# Designing an antibody Fv against HlyU

The target is the transcriptional activator HlyU from Nitrosomonadaceae, or possibly one domain of it.

Target sequence: MNAEYKGYKITAWAERDDTTGLWNGRYRILDEKGVVAYESFAEPTDDESKAHEAASAKARAWVDEQ

The site lies mostly on beta strands, with a short stretch of loop, and mixes charged, aromatic and small hydrophobic residues. The binder is an antibody Fv with a heavy chain (HC) and a light chain (LC), each numbered sequentially.

Starting design: VH: EVQLVQSGAEVKKPGSSVKVSCKASGGTFSNSALSWVRQAPGQGLEWMGVIDLKLGITNYAQKFQGRVTITADESTSTAYMELSSLRSEDTAVYYCARALSFTWTLLYWGQGTLVTVSS VL: NFMLTQPHSVSESPGKTVTISCTRSSGSIGDDFVQWYQQRPGSAPTTVIYENYRRLSGVPDRFSGSIDSSSNSASLTISGLKTEDEADYYCQSADYSARSGVFGGGTKLTVL

Computed backbone of the complex, before any changes:
């Protein structure tokens, strides 16, 4: 899911990790110039929707610290 | 299957330039990032720079800024690294490496290209 | 800017388990994904572990990666050690403020 937040563009999604069977929430943050500012993941969960929301929350937290 | 095939070894004189190619096969070329990493004889791996084709950007390690140019030709699925003003300490094996997701998560490596800089 | 520090060499006997450490000098090891590369003598590197613990397709399950926040380190563990595992091993992570890949100094694994 793509969202604008405080001038940044956040993309967040969930991927199943076949090794653990858990869901990894993943995110990418672009700055105002369209350059990758950060990319990371949230703690794995057993639920796809929770993984997605955790990634979104973690991306917004990162932006809040800039 | 993802494969990266690099151009052959080169011998260069100090002050000249070298351009190494890296042809990718497998997967969609434009959805990847190609890094260049070098290894001097007996030394470790040293990251030089990246072209992120999905975002259309390049980033270079500060050490190589001004001397390195990384480009790509999507029609041939080939990335290029050009290093100018060569010095003897640039003698190394040069690798391309491909990331499919996050920019610096290198998943697939080329076979390497030896560049020897000598007078 | 941070550094990744690895032991220069480790050795262990076939069939045993070895662990190679990768310690991050500043910032948290858990903030940025860690990769592990294997390089046999005379060969190109190959990726064995990416994103902390994920094995690349074709890598045996006796290879595993882990993160230890208390020591601020990542580890590569190889169980059931085989002579073919003798190689140099590099950890790597991204420094997003420097927009660069950071490699550890490498660890030579000897299987005796």
């Amino acid at each position: 899911m793509n969202a604008e937040y405080k001038g940044y563009k956040i993309t967040a999604w969930a991927e199943r990790d076949d090794t653990t069977g858990l869901w990894n929430g993943r995110y990418r943050i672009l700055d105002e110039k369209g350059v990758v500012a950060y990319e990371s993941f949230a703690e794995p969960t057993d639920d796809e929707s929770k993984a997605h929301e955790a990634a979104s929350a973690k991306a917004r937290a990162w932006v809040d610290e800039q | 299957e993802v494969q990266l095939v690099q151009s052959g070894a080169e011998v260069k004189k100090p002050g000249s330039s070298v351009k190494v190619s890296c042809k990718a096969s497998g997967g969609t070329f434009s959805n990847s990032a190609l890094s260049w990493v070098r290894q001097a004889p007996g030394q470790g791996l040293e990251w030089m720079g990246v072209i992120d084709l999905k975002l259309g950007i390049t980033n270079y390690a500060q050490k190589f800024q001004g001397r390195v140019t990384i480009t790509a030709d999507e029609s041939t699925s080939t990335a290029y690294m050009e290093l100018s003003s060569l010095r003897s300490e640039d003698t190394a094996v040069y690798y391309c490496a491909r990331a499919l997701s996050f920019t610096w998560t290198l998943l697939y490596w080329g076979q390497g290209t030896l560049v020897t800089v000598s007078s | 800017n941070f550094m990744l520090t690895q032991p220069h060499s480790v050795s262990e006997s076939p069939g045993k388990t070895v662990t190679i450490s990768c310690t991050r000098s500043s910032g948290s090891i858990g903030d940025d994904f860690v990769q592990w590369y294997q390089q046999r003598p005379g060969s190109a590197p190959t990726t064995v572990i990416y994103e902390n613990y994920r094995r690349l397709s074709g890598v045996p399950d006796r290879f595993s990666g882990s993160i230890d926040s208390s020591s601020n380190s990542a580890s590569l563990t190889i169980s059931g050690l085989k002579t073919e595992d003798e190689a140099d091993y590099y950890c790597q992570s991204a420094d997003y403020s420097a927009r660069s890949g950071v490699f550890g100094g490498g660890t030579k694994l000897t299987v005796l």

All structures and binding changes here come from computer prediction, not laboratory measurement. Each trial modifies the best design so far, called the reference, and is compared with it.

## Trial 1: LC Glu51 to Gln

Q: What happens when LC Glu51 to Gln removes a negative charge from CDR-L2?

A: Predicted affinity falls, and the starting design remains the reference. Neither version can be placed reliably on the target, so contacts cannot explain the difference.

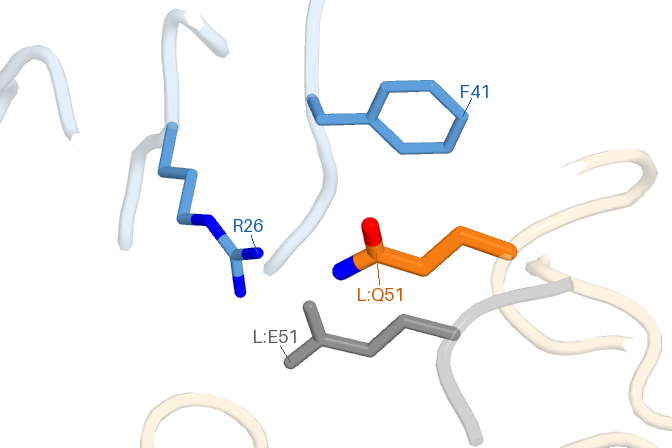
LC Glu51 to Gln, with the old side chain gray, the new one orange, and target Arg26 and Phe41 blue. Here and below, any dashes link polar atoms that lie close in one sampled model; the discussion ignores those that don't recur across predictions.

## Trial 2: HC Leu100 to Gly

Q: HC Leu100 to Gly removes a side chain from CDR-H3. How does the design respond?

A: It is predicted to bind more tightly and becomes the reference. The Fv now settles into a credible position, although Gly100 makes no consistent contact with the target. Glycine's small size and flexible backbone may let the loop adopt a shape that fits.

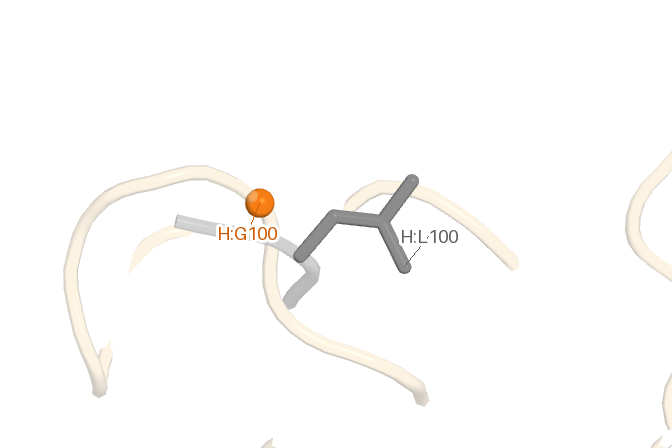
HC Leu100 to Gly, with no target residue near enough to draw.

## Trial 3: HC Thr105 to Tyr

Q: What does an added aromatic ring in CDR-H3 do, through HC Thr105 to Tyr?

A: Predicted binding is weaker, so threonine stays. Thr105 has no lasting contact, and tyrosine only grazes target Arg26. The ring may add bulk to the loop without finding a useful surface.

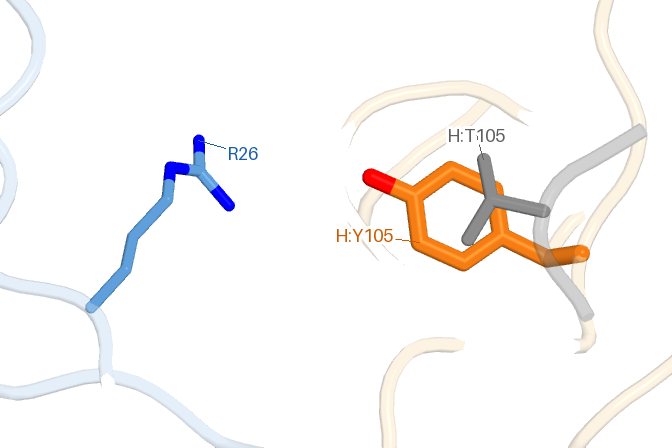
HC Thr105 to Tyr, shown with target Arg26.

## Trial 4: LC Arg99 to Trp

Q: LC Arg99 to Trp exchanges a charge in CDR-L3 for a large ring. What follows?

A: A predicted loss, and arginine is retained. Arg99 forms a salt bridge with target Asp31 and rests against target Val35. Tryptophan lies against target Val35 and Val36 and hydrogen-bonds to the Val36 backbone, but these contacts apparently do not make up for the missing charge pair.

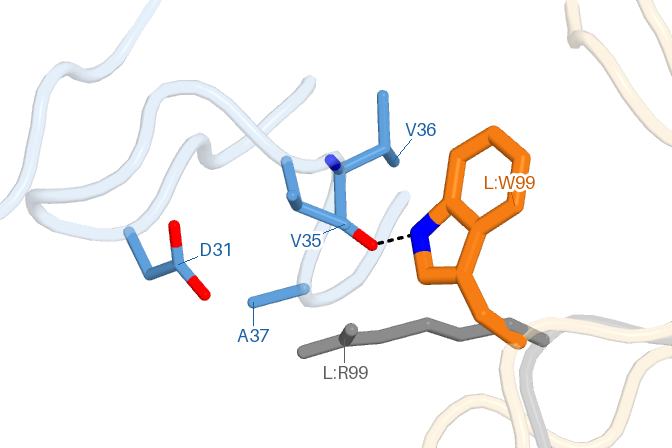
LC Arg99 to Trp, with target Asp31, Val35, Val36 and Ala37.

## Trial 5: LC Asp31 to Gln

Q: How does LC Asp31 to Gln, a longer, neutral side chain in CDR-L1, compare?

A: Predicted affinity is essentially unchanged, and the reference keeps aspartate. LC Asp31 makes a backbone hydrogen bond to target Tyr38; glutamine preserves it and adds one to target Ser40. Backbone bonds need no particular side-chain charge, which may explain why glutamine is tolerated.

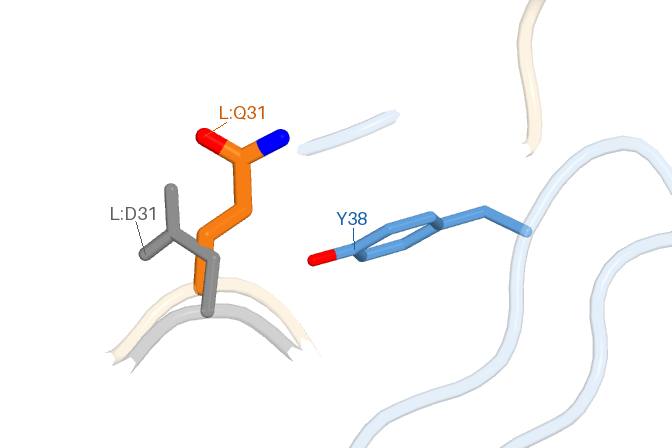
LC Asp31 to Gln beside target Tyr38.

## Trial 6: HC Leu34 to Asn and HC Leu106 to Ile

Q: What comes of combining HC Leu34 to Asn in CDR-H1 with HC Leu106 to Ile in CDR-H3?

A: Predicted affinity rises, and both substitutions are carried forward. Neither position engages the target consistently, before or after, but contacts shift elsewhere. HC Ser101 gains a hydrogen bond to target Arg26, HC Trp104 settles against target Val36, and LC Arg54 meets target Asp17. HC Lys54 no longer sits near the like-charged target Arg28, while HC Leu55 loses contact with target Leu30. The pair probably acts by repositioning loops, and neither substitution can be credited alone.

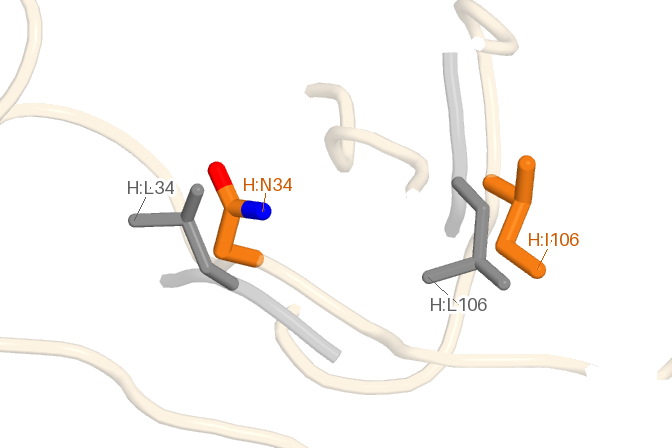
HC Leu34 to Asn and HC Leu106 to Ile, with no target residue within drawing range.

## Trial 7: HC Ser101 to Asp

Q: HC Ser101 to Asp puts a negative charge in CDR-H3. What is the effect?

A: The design is predicted to bind more weakly and is set aside. Serine hydrogen-bonds to both target Glu15 and Arg26, with a backbone bond to target Arg28. Aspartate keeps the backbone bond and forms a salt bridge with Arg26, but brings its charge close to Glu15. A neutral hydroxyl probably suits these oppositely charged neighbours better. Elsewhere, LC Arg54 switches its salt bridge from target Asp17 to Glu15, and LC Arg99 gains one with target Asp31.

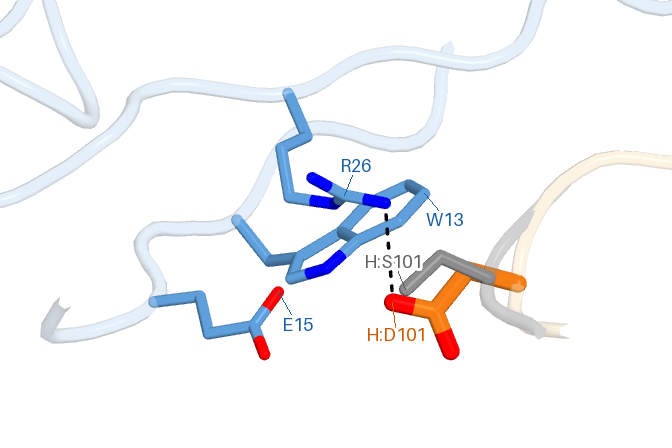
HC Ser101 to Asp among target Trp13, Glu15 and Arg26.

## Trial 8: HC Ile57 to Ser and LC Tyr96 to Arg

Q: How do HC Ile57 to Ser in CDR-H2 and LC Tyr96 to Arg in CDR-L3 fare together?

A: Predicted binding is far weaker, and neither is kept. In the reference, Ile57 only brushes target Gly34 and Val36, whereas Tyr96 lies across target Val36, Tyr38 and Glu39 and hydrogen-bonds to Glu39. The variant has no reliable placement. Losing tyrosine seems the likelier cause, but this trial cannot separate the two.

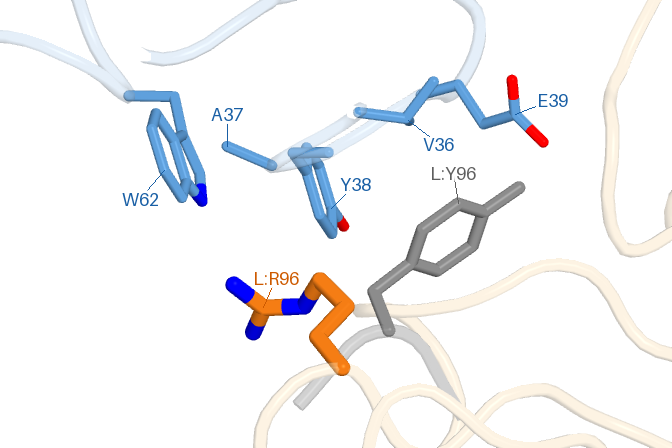
LC Tyr96 to Arg, with target Val36, Ala37, Tyr38, Glu39 and Trp62.

## Trial 9: LC Asp31 to Asn and LC Tyr96 to Met

Q: What about LC Asp31 to Asn paired with LC Tyr96 to Met?

A: The predicted loss is large, so the reference stands. Its LC Asp31 has backbone bonds to target Tyr38 and Ser40, and its Tyr96 covers the same strand, while the variant's position on the target is uncertain. Methionine is hydrophobic but lacks tyrosine's flat ring and hydroxyl, a plausible cause, though asparagine may contribute.

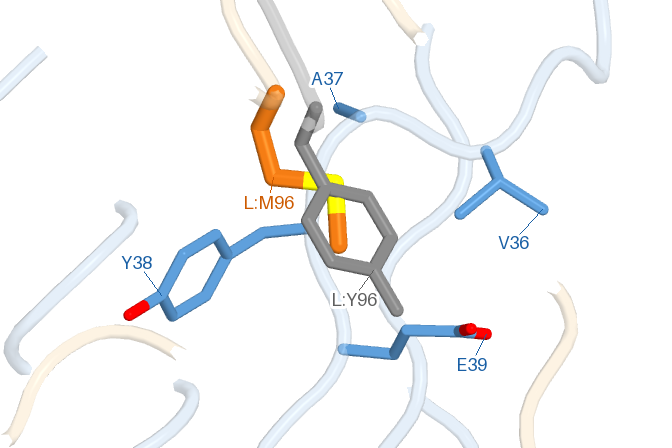
LC Tyr96 to Met, with target Val36, Ala37, Tyr38 and Glu39.

## Trial 10: HC Trp104 to Tyr

Q: HC Trp104 to Tyr swaps one aromatic residue for another in CDR-H3. Does it matter?

A: Predicted binding is stronger, making this the new reference. Tryptophan presses against target Val36, while tyrosine only skims target Val36 and Glu39. Meanwhile LC Tyr96 extends its contact to target Ala37, and LC Arg54 stops packing against target Asp17. The smaller ring may let neighbouring residues seat better, since its own contacts do not explain the result.

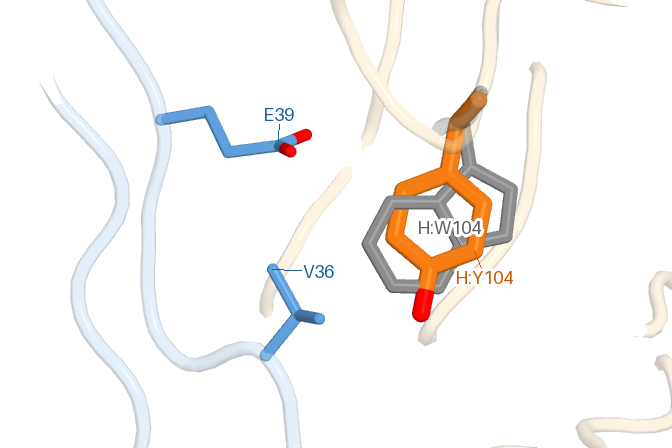
HC Trp104 to Tyr near target Val36 and Glu39.

## Trial 11: LC Asp31 to Tyr and LC Glu51 to Gln

Q: What happens when LC Asp31 to Tyr and LC Glu51 to Gln remove two negative charges?

A: Predicted affinity falls steeply, and both are discarded. In the reference, LC Asp31 makes backbone bonds to target Tyr38 and Ser40, and LC Glu51 forms a salt bridge with target Arg26. The variant cannot be docked with confidence. Glutamine cannot supply that salt bridge and gives a predicted loss alone in trial 1, but the bulky tyrosine may also interfere.

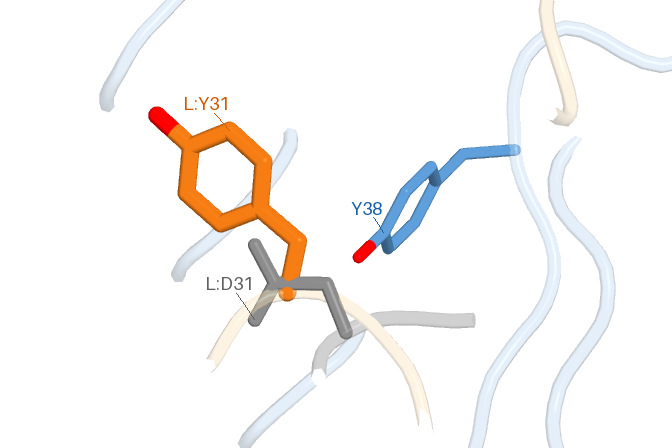
LC Asp31 to Tyr beside target Tyr38.

## Trial 12: LC Tyr96 to Arg

Q: What does LC Tyr96 to Arg do by itself?

A: The design is predicted to bind far more weakly, so tyrosine stays. Tyr96 spans target Val36, Ala37, Tyr38 and Glu39 and hydrogen-bonds to Glu39; with arginine, no dependable arrangement emerges. This substitution alone is therefore enough for a large predicted loss. Although arginine could in principle pair with Glu39, the surface appears to favor a ring with a polar tip.

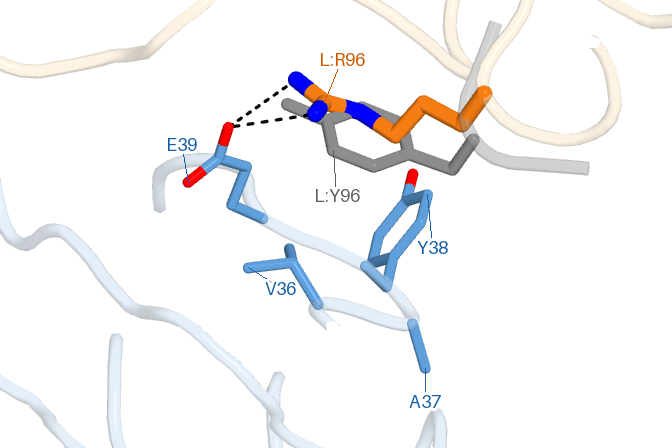
LC Tyr96 to Arg, with target Val36, Ala37, Tyr38 and Glu39.

## Trial 13: HC Thr103 to Arg

Q: HC Thr103 to Arg adds a long, positive side chain to CDR-H3. What results?

A: A large predicted loss, leaving the reference as it is. Thr103 hydrogen-bonds to target Glu39 through both backbone and side chain, whereas the arginine variant lacks a well-defined binding position. Arginine may be too long for this close fit, and nearby target Arg28 could repel it.

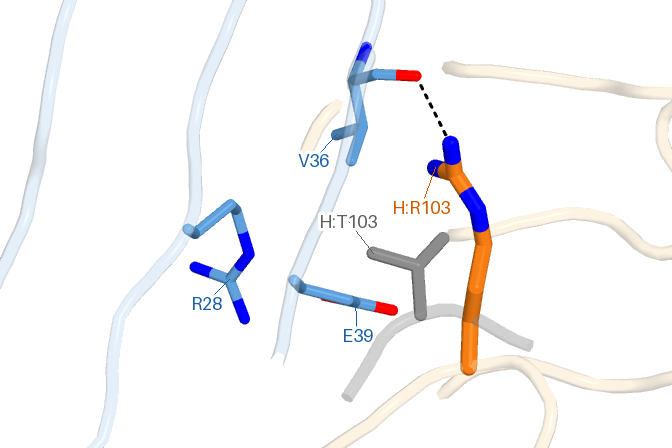
HC Thr103 to Arg, with target Arg28, Val36 and Glu39.

## Trial 14: HC Thr103 to Lys

Q: How does a slimmer positive side chain, HC Thr103 to Lys, behave?

A: Predicted affinity again drops sharply, and threonine is kept. Threonine's hydrogen bonds to target Glu39 give way to an uncertain placement of the whole Fv. Lysine and arginine are both long and positive, so these trials cannot tell whether size, charge or the missing hydroxyl matters most.

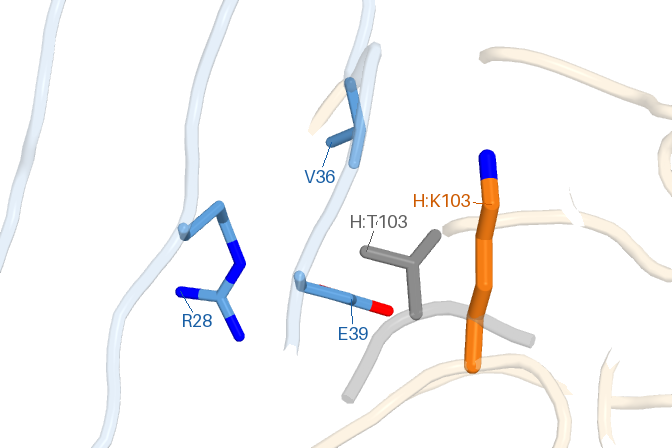
HC Thr103 to Lys, with target Arg28, Val36 and Glu39.

## Trial 15: HC Phe102 to Asn

Q: What changes when HC Phe102 to Asn makes CDR-H3 more polar?

A: Predicted binding is much weaker, so phenylalanine remains. Its ring nestles against target Trp13, Arg26, Glu39 and Ser40, while asparagine reaches only Glu39. A small amide probably cannot replace a broad ring that bridges several strands.

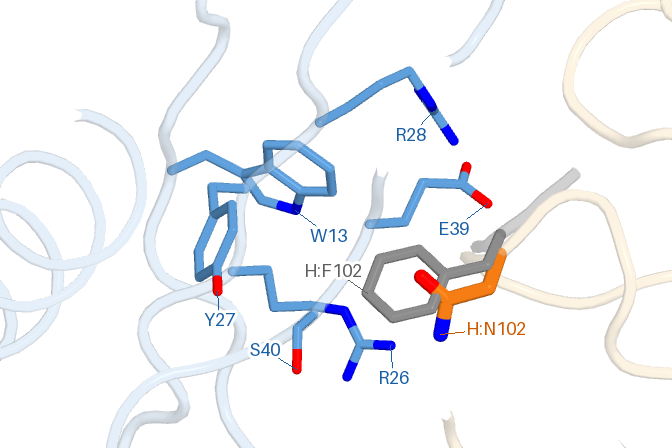
HC Phe102 to Asn, with target Trp13, Arg26, Tyr27, Arg28, Glu39 and Ser40.

## Trial 16: HC Ser101 to Arg

Q: What is the effect of a positive charge from HC Ser101 to Arg?

A: Predicted affinity falls a long way, and serine stays. Serine bonds to target Glu15, Arg26 and Arg28, but the arginine variant finds no convincing fit. Arginine may crowd the site and repel Arg26. Together with trial 7, this suggests a preference for a small, neutral residue.

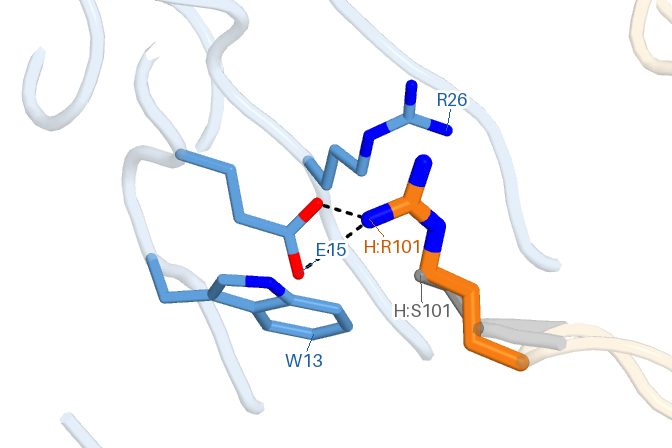
HC Ser101 to Arg among target Trp13, Glu15 and Arg26.

## The best design

The best design is that of trial 10, carrying HC Leu34 to Asn, Leu100 to Gly, Trp104 to Tyr and Leu106 to Ile, with the LC unchanged. It is predicted to bind far more tightly than the start, though confidence in its modelled interface is only moderate.

Final design: VH: EVQLVQSGAEVKKPGSSVKVSCKASGGTFSNSANSWVRQAPGQGLEWMGVIDLKLGITNYAQKFQGRVTITADESTSTAYMELSSLRSEDTAVYYCARAGSFTYTILYWGQGTLVTVSS VL: NFMLTQPHSVSESPGKTVTISCTRSSGSIGDDFVQWYQQRPGSAPTTVIYENYRRLSGVPDRFSGSIDSSSNSASLTISGLKTEDEADYYCQSADYSARSGVFGGGTKLTVL

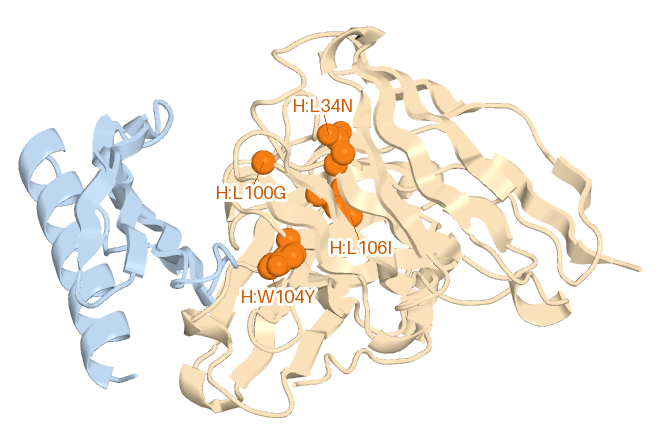
The whole final complex, with the target pale blue, the binder pale orange and side chains that differ from the start as orange spheres.

## What this target wants

The predictions favor a CDR-H3 with a small, neutral hydroxyl at HC 101 for target Glu15 and Arg26, an aromatic ring at HC 102 across the strands, and a compact hydrogen-bonding residue at HC 103 for target Glu39. Around these, they favor glycine at HC 100, tyrosine over tryptophan at HC 104, and HC Asn34 with Ile106, all probably acting indirectly.

On the LC, they favor Tyr96 along target Val36 to Glu39, an acid at 51 facing target Arg26, and arginine over tryptophan at 99. LC 31 contributes backbone bonds and tolerates glutamine. HC Leu55, LC Asp32 and LC Phe33 contact target Arg28, Tyr38 and Phe41 respectively, but are untested.

The predictions argue against either charge at HC 101, long positive side chains at HC 103, tyrosine at HC 105, and removing the rings at HC 102 or LC 96. Where the target's acids and bases lie side by side, a charge that attracts one neighbour can repel the next.